Mutating a minibinder against a GGDEF domain-containing protein

The target is a GGDEF domain-containing protein from Okeania sp. SIO2C2.

Target sequence, possibly a single domain: MNVFIQLGREKKPLSLIMCDIDFFKKYNDTYGHQQGDECLQQVAKAISKVVKLPTDLVARYGGEEFAIILSNTNLEGAIHLANIVQQQVYKLQIPHRNSPIYKQVSLSLGVSSIIPFPEATYQSLIAGADRALYQEKEKGRNQVIPYVGDIIMN

Starting binder: GYFFEGSDARILLRIIQAFASAKSEEDLNKAMSLMLEFYKAKPSGDEEAKEAFVETMKSLLEYLAEELGEEAVKYKLEEFEKFLKEQ

Predicted starting complex, target first:
């Protein structure tokens, strides 16, 4: 009774974007830790500029690791936001002369969403975003990878 | 959106992971305890942070209704709402 559940209660999707600054250890080795801290501040500002809704959360939970928690946002909306975040960081034009992939600072982003269906297999929000981020690094970084998982419950 | 750093950011992600990984009422109770302790620890006067946190946690709890049964989640949502009113 998929349609009945959707009609009886509006489902509120939750999305997570996990992102990492590409080759940030090498950035610090190249430019020093003070310059690295300035880079982190610029990236954090760029993310905050995109994530404007009061109900959305931005967290820097590691040295160069950021998370964006999006309430009432499905996977397509989260991918759109992740792409905007990536472009805002690209527009900062922060040099990274020793990056293997670009001559400026770039982000890798993994996106996951919890889409509540009655028959859906549970999908860990964080594990999905983390797996997508891992796949992005395998594919050469500087990308947005959505985790779709095995949510095939029609 | 509201920005968390350092230990607050790590605790926030632990709370979200605890809820997202919950597969039983016992798991949900542990996640609730962690969430309530984090909320109590926030300084008064940071109401924007509290509101953003509350909305995200409500969304996560509503998601879990499909995994843990609506009655269990309704009770936890009611506990959370009551806790917020008592603050």
């Amino acid at each position: 009774m998929n349609v009945f559940i959707q009609l009886g209660r509006e489902k509120k999707p939750l999305s997570l974007i996990m992102c990492d600054i590409d080759f940030f250890k090498k950035y610090n080795d190249t430019y020093g830790h003070q310059q690295g801290d300035e880079c982190l501040q610029q990236v954090a500002k760029a993310i905050s500029k995109v994530v404007k809704l009061p109900t959305d959360l931005v967290a820097r939970y590691g040295g160069e690791e950021f998370a964006i928690i999006l309430s009432n946002t499905n996977l397509e909306g989260a991918i759109h936001l992740a792409n905007i975040v990536q472009q805002q960081v690209y527009k900062l034009q922060i040099p990274h002369r020793n990056s293997p992939i670009y001559k400026q600072v770039s982000l890798s982003l993994g996106v996951s969403s919890i889409i509540p269906f009655p028959e859906a297999t549970y999908q860990s929000l964080i594990a999905g975003a983390d797996r997508a981020l891992y796949q992005e690094k395998e594919k050469g970084r500087n990308q947005v990878i959505p985790y779709v998982g095995d949510i095939i419950m029609n | 959106g509201y920005f968390f750093e350092g230990s607050d950011a790590r605790i926030l992600l632990r709370i979200i992971q605890a809820f997202a990984s919950a597969k039983s009422e016992e798991d949900l109770n542990k996640a609730m305890s962690l969430m309530l302790e984090f909320y109590k620890a926030k300084p008064s006067g940071d109401e924007e942070a509290k509101e953003a946190f509350v909305e995200t946690m409500k969304s996560l709890l509503e998601y879990l209704a499909e995994e843990l049964g609506e009655e269990a989640v309704k009770y936890k949502l009611e506990e959370f709402e009551k806790f917020l009113k008592e603050q």

Every structure and outcome here is a computed prediction, and none comes from measurement.

Q: In the binder's third helix, Ser59 grazes target Ser71 and Asn72, while Glu62 rests on target Lys12. What does S59I/E62H do?

A: The predicted effect is positive, so this mutant becomes the baseline, the design to build on. Ile59 meets target Lys12, Leu14 and Ser71, and His62 reaches target Leu7. Isoleucine probably buries more nonpolar surface than serine, though either mutation could be responsible.

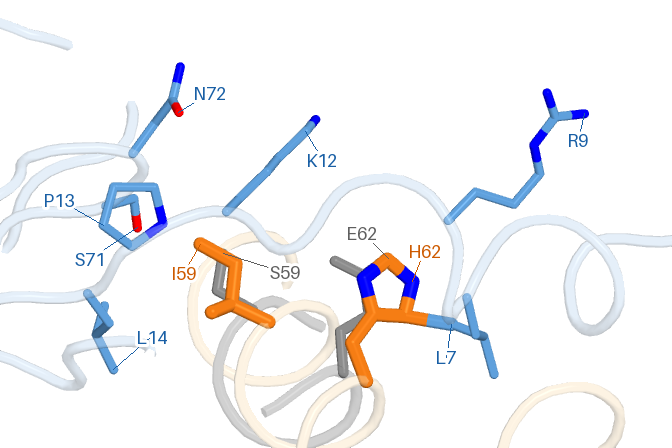
S59I/E62H near target Leu7, Lys12, Leu14 and Ser71, with old side chains gray, new ones orange and target residues blue. Dashes in these pictures mark polar contacts in a single prediction; some don't hold up in repeat predictions, and the text doesn't count them.

Q: Gly6, in the binder's opening loop, shares a backbone hydrogen bond with target Arg60, and His62 touches target Leu7. How does G6S/H62E fare?

A: It ranks far lower, and the model cannot place it reliably. Glu62 is tolerated in the starting binder, so suspicion falls on losing glycine, which allows backbone angles other residues resist.

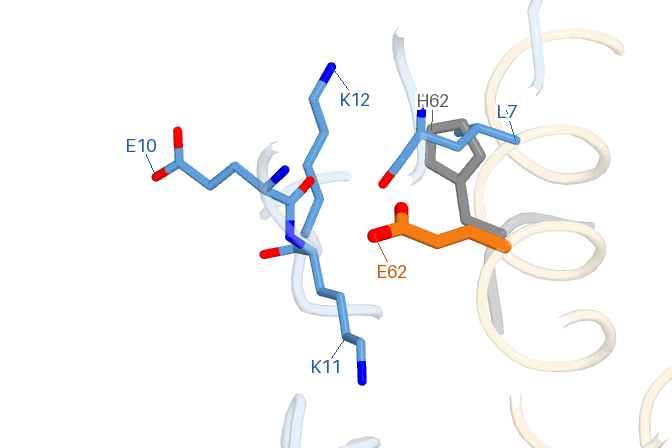
H62E beside target Leu7, Glu10, Lys11 and Lys12.

Q: Binder Leu13, in the first helix, lies against target Tyr61 and Ala67, and Leu64, in the third, against target Tyr122. What follows from L13K/L64E?

A: This mutant is much less likely to bind, by the model, and has no dependable placement. Both mutations put charges at nonpolar contacts, where shedding water is probably costly.

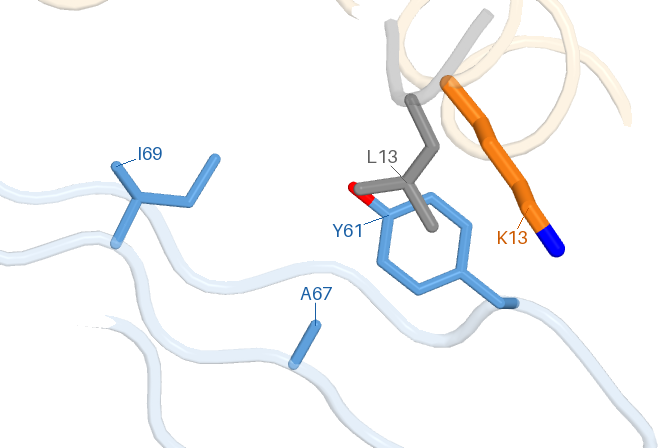
L13K with target Tyr61, Ala67 and Ile69.

Q: What about T56Y/V73M? Binder Thr56, in the third helix, contacts target Leu14, and Val73, in the fourth, contacts target Phe4.

A: The predicted effect is strongly negative, leaving the complex uncertain. Both side chains grow, and tyrosine in particular may not fit the space threonine occupies.

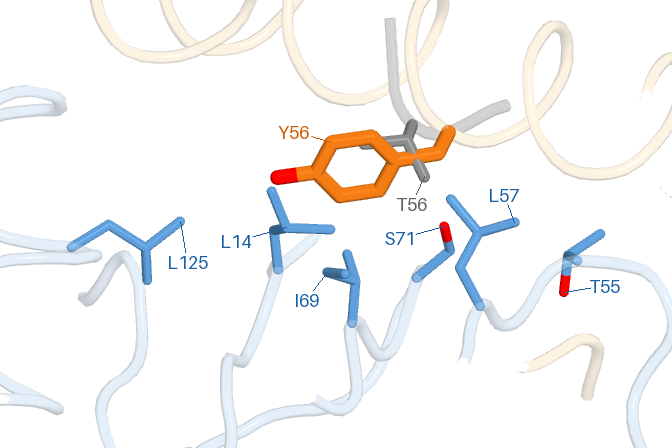
T56Y overlaid on the baseline's pose, among target Leu14, Leu57, Ile69 and Ser71.

Q: Binder Glu48, in the third helix, skims target Pro54, and Leu77, in the fourth, touches target Phe4. Does E48L/L77F change anything?

A: The ranking is about level, and the baseline stays. Leu48 still only skims the proline, while Phe77 shifts to target Val3, seemingly trading one nonpolar contact for another.

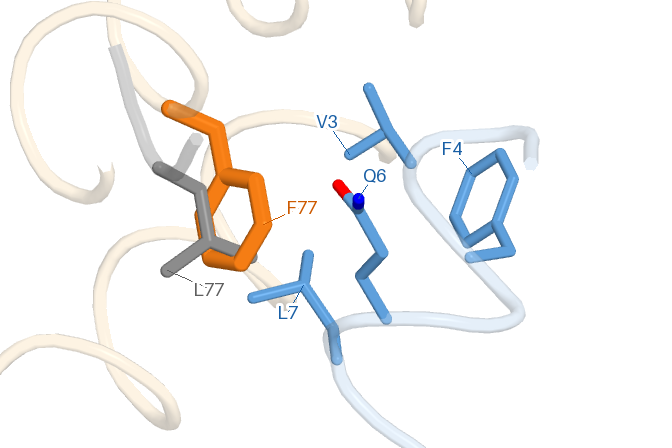
L77F near target Val3 and Phe4.

Q: Binder Gly6 bonds to the backbone of target Arg60, and Ile59 sits against target Lys12, Leu14 and Ser71. Where does G6D/I59E rank?

A: Far lower, with no trustworthy arrangement of the chains. Replacing Gly6 again accompanies a large drop, but a charge beside target Leu14 could also be to blame.

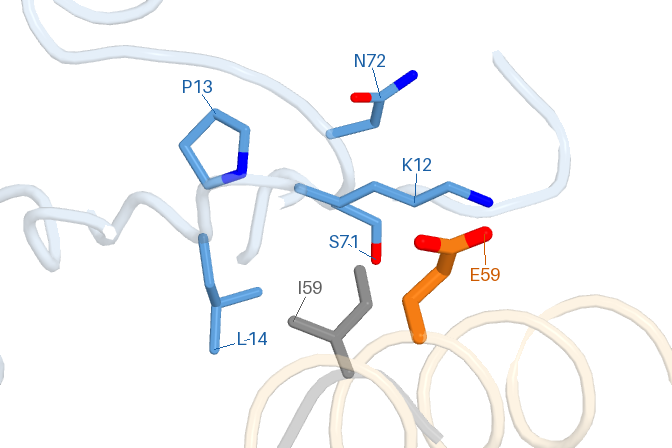
I59E facing target Lys12, Leu14 and Ser71.

Q: Ser21, in the binder's first helix, just reaches target Gln123, and Leu77 leans on target Phe4. What comes of S21V/L77Y?

A: The predicted effect is roughly neutral, and neither mutation is kept. Val21 meets target Ser124, and Tyr77 spans target Val3 and Phe4. Position 77 appears to accept several bulky side chains.

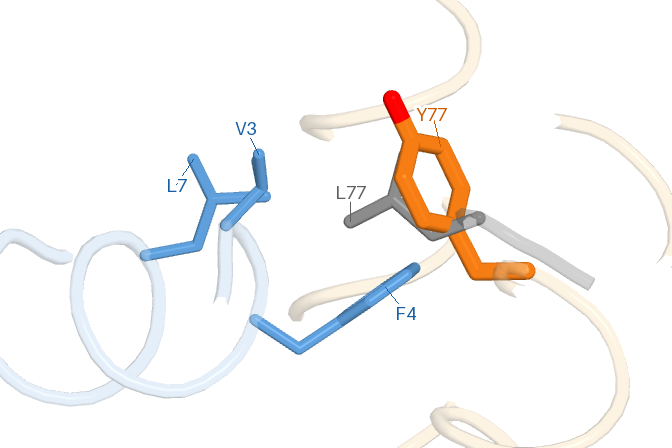
L77Y alongside target Val3, Phe4 and Leu7.

Q: In the third helix, binder Tyr63 contacts target Lys12, Ile114 and Tyr122, hydrogen bonding to that lysine's backbone, while Glu66 forms a salt bridge with target Lys11. How does Y63N/E66D compare?

A: It ranks higher and becomes the baseline. Asn63 keeps the backbone bond and touches target Lys11, Asp66 keeps the salt bridge, and binder Thr56 gains a hydrogen bond to target Ser71. Short polar groups may suit these lysines, though the contacts do not fully explain the gain.

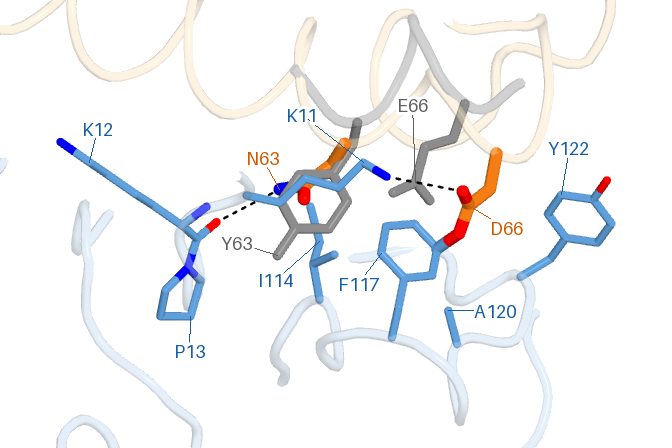
Y63N/E66D with target Lys11, Lys12, Ile114 and Tyr122.

Q: Phe3, in the binder's opening loop, covers target Ala44, Val58 and Phe66, whereas third-helix Glu67 has no lasting partner on the target. What does F3Y/E67A bring?

A: It is about as likely to bind, by the model, so the baseline stands. Tyr3 hydrogen bonds to target Arg60 but leaves Phe66, changes that may cancel. Ala67 stays out of the interface.

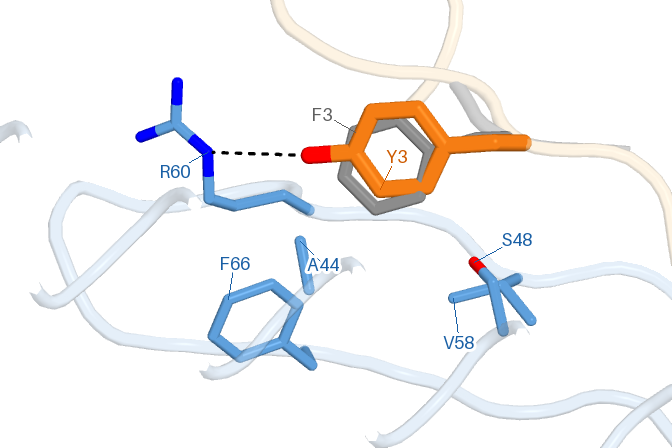
F3Y among target Ala44, Val58, Arg60 and Phe66.

Q: In the first helix, binder Ala9 touches target Ala59, Arg60 and Tyr61, and binder Arg10 lies along that tyrosine. What happens with A9P/R10I?

A: The mutant ranks much lower, and its position is unresolved. Proline lacks a backbone amide hydrogen and may distort the helix, while branched isoleucine may lack arginine's reach.

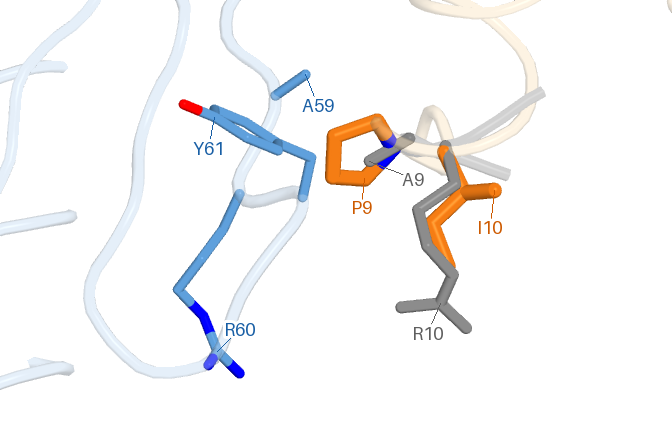
A9P/R10I overlaid on the baseline's pose, by target Ala59, Arg60 and Tyr61.

Q: Binder Ala52 sits on target Thr55 and Leu57, and its third-helix neighbor Phe53 brushes that leucine. How is A52L/F53Y judged?

A: Its predicted effect is sharply negative, and no reliable complex emerges. Leucine may crowd the target, or tyrosine's hydroxyl may disturb the binder's own packing.

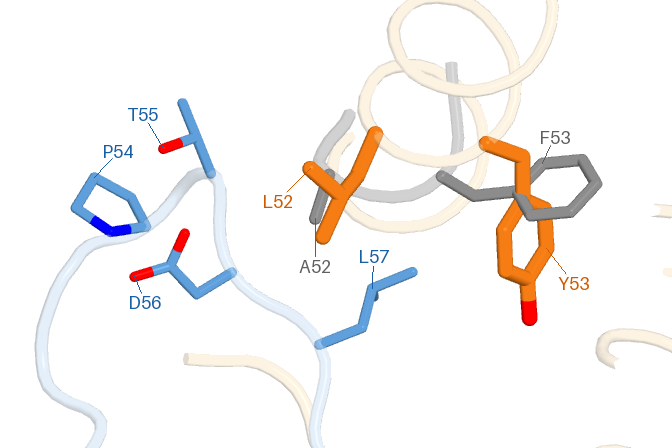
A52L/F53Y near target Thr55, Asp56 and Leu57.

Q: Binder Gly1 makes backbone hydrogen bonds with target Val51, Lys52 and Leu53, and Phe3 covers target Ala44, Val58 and Phe66. What does G1F/F3M do?

A: By the model it is more likely to bind, and it becomes the baseline. Phe1 settles on target Ser48 and Val58, while Met3 keeps the old partners and adds target Ala59. Binder Glu55 and His62 gain hydrogen bonds to the target. Fuller nonpolar coverage may outweigh the backbone bonds lost at binder positions 1 and 2.

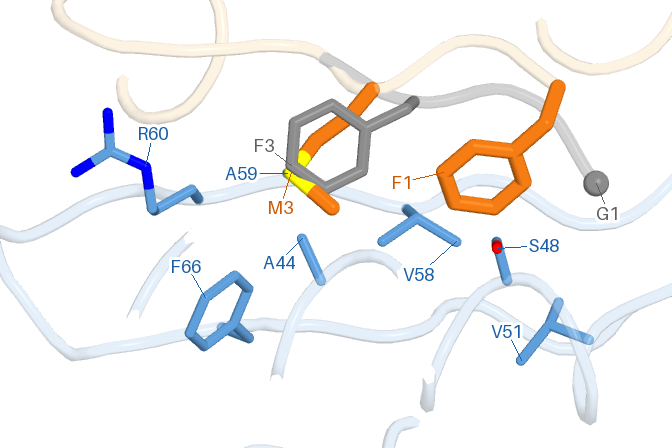
G1F/F3M against target Ala44, Ser48, Val58, Ala59 and Phe66.

Q: Binder Leu13 contacts target Tyr61 and Ala67, while third-helix Glu51 has no consistent target contact. Where does L13M/E51I land?

A: It ranks lower. Met13 keeps target Ala67 but exchanges Tyr61 for Leu16 and Ile126, Ile51 remains unengaged, and binder His62 loses target Lys12. Leucine may simply fit better beside the tyrosine.

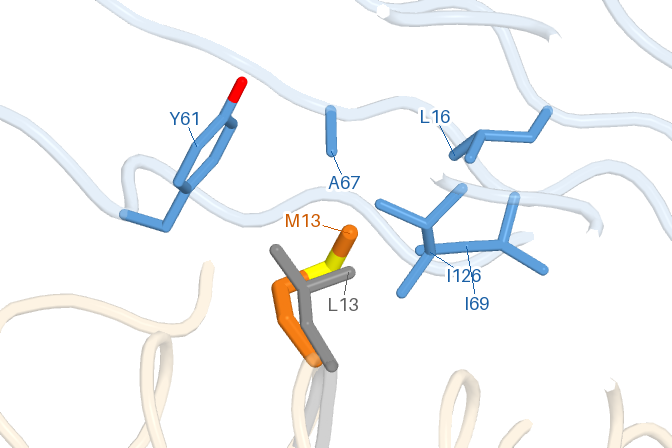
L13M amid target Leu16, Tyr61, Ala67 and Ile126.

Q: Binder Glu5, in the opening loop, forms a salt bridge with target Arg60, and Ala9 touches target Ala59 and Tyr61. What about E5R/A9E?

A: The model finds binding far less likely and settles on no clear placement. Arg5 would probably repel the target arginine, and Glu9 would bring bulk and charge into a tight spot.

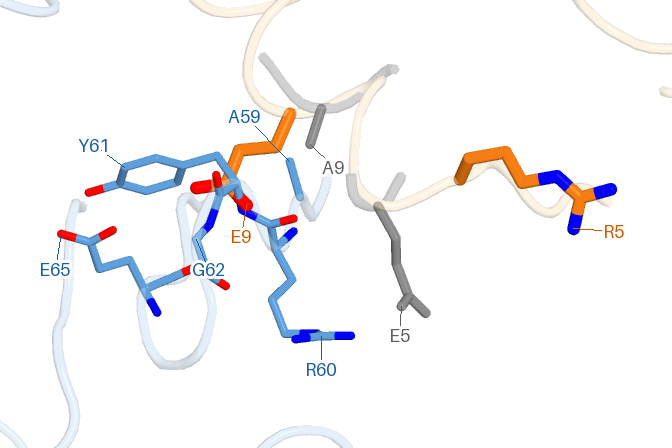
E5R/A9E overlaid on the baseline's pose, near target Ala59, Arg60 and Tyr61.

Q: In the binder's first helix, Leu12 meets target Leu57, and Ile16 meets target Ile69 and Ile126. How does L12V/I16L perform?

A: The predicted effect is large and negative. Val12 hardly reaches target Leu57, binder Leu16 swaps target Ile126 for Leu125, and the opening loop loses contacts with target Val58 and Ala59. Both replacements are nonpolar, which suggests that exact shape matters here.

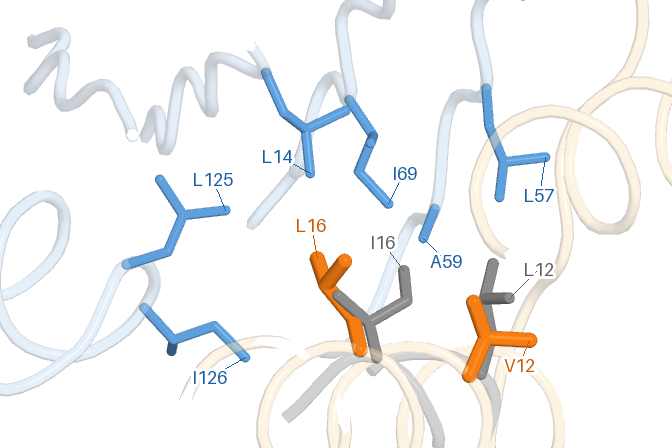
L12V/I16L with target Leu57, Ile69, Leu125 and Ile126.

Q: Binder Phe4 lies over target Leu57 and Ala59, with backbone bonds to target Val58 and Arg60, and binder Phe53 brushes the same leucine. What results from F4Y/F53W?

A: This mutant ranks lower. Both positions keep their contacts, and binder Glu51 and Ala52 even gain some, so the contacts leave the drop unexplained.

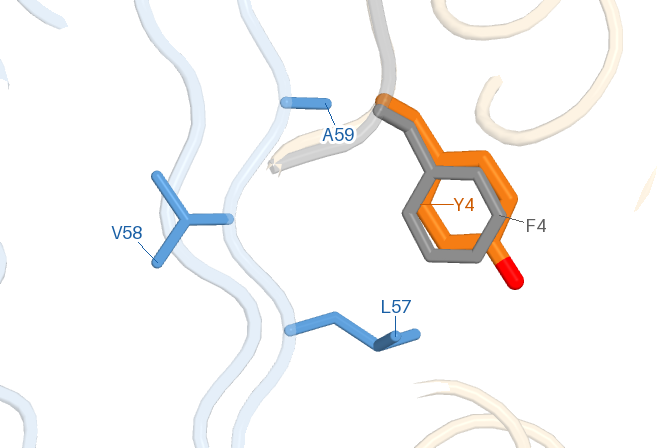
F4Y over target Leu57, Val58 and Ala59.

Q: Binder Ala52 touches target Thr55 and Leu57, and Asp66 touches target Lys11. How does A52V/D66Y fare?

A: It is much less likely to bind, by the model. Val52 adds target Asp56 and Tyr66 adds target Phe117, but binder Glu55 loses target Thr55 and Asn72. Bulk at position 52 may displace the helix, consistent with the A52L mutant, and removing a negative charge near the lysine may also hurt.

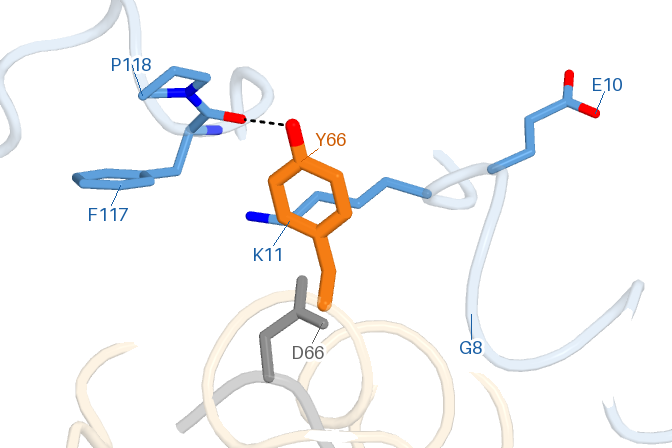
D66Y beside target Lys11 and Phe117.

Q: Binder Phe4 covers target Leu57 and Ala59, and third-helix Ala49 lightly touches that leucine. What does F4M/A49D do?

A: It ranks far lower. Met4 loses target Leu57 and the backbone bond to Val58, Asp49 remains marginal, and binder Ala9 and Thr56 lose their contacts with target Ala59 and Leu57, respectively. The phenyl ring may brace this region, though its role is not isolated.

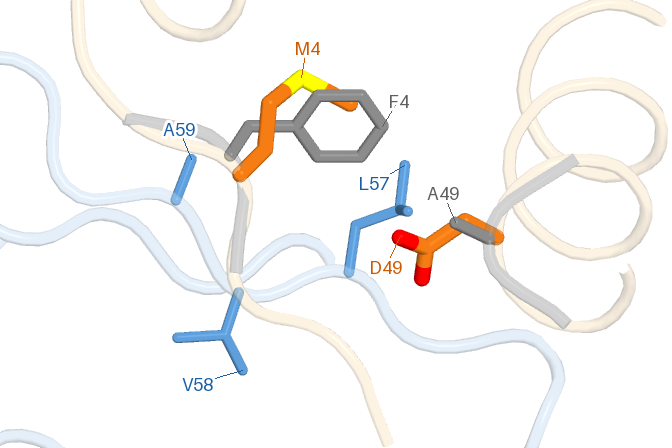
F4M/A49D by target Leu57, Val58 and Ala59.

The best design carries G1F/F3M/S59I/E62H/Y63N/E66D. It ranks far higher than the start, and its interface is predicted with confidence.

Final binder: FYMFEGSDARILLRIIQAFASAKSEEDLNKAMSLMLEFYKAKPSGDEEAKEAFVETMKILLHNLADELGEEAVKYKLEEFEKFLKEQ

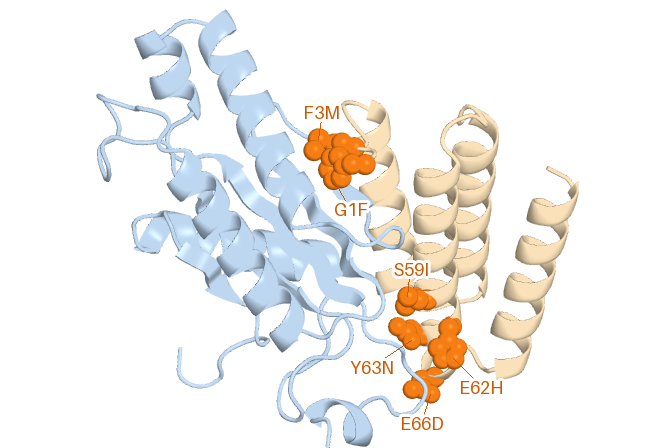
The final complex, with the target pale blue, the binder pale orange and side chains changed from the start as orange spheres.

The predictions favor a binder whose opening loop follows the target strand from Leu57 to Arg60, with nonpolar Phe1 and Met3, aromatic Phe4, acidic Glu5 and flexible Gly6. In the binder's first helix they favor small Ala9, long Arg10 and closely fitting Leu12, Leu13 and Ile16. In its third helix they favor compact Ala52 and Thr56, nonpolar Ile59 against target Leu14, and polar His62, Asn63 and Asp66 beside target Lys11 and Lys12. Because the mutations come in pairs, each preference is an inference. The predictions argue against replacing Gly6, placing charges on nonpolar patches, enlarging snug side chains and assuming that similar nonpolar residues are interchangeable.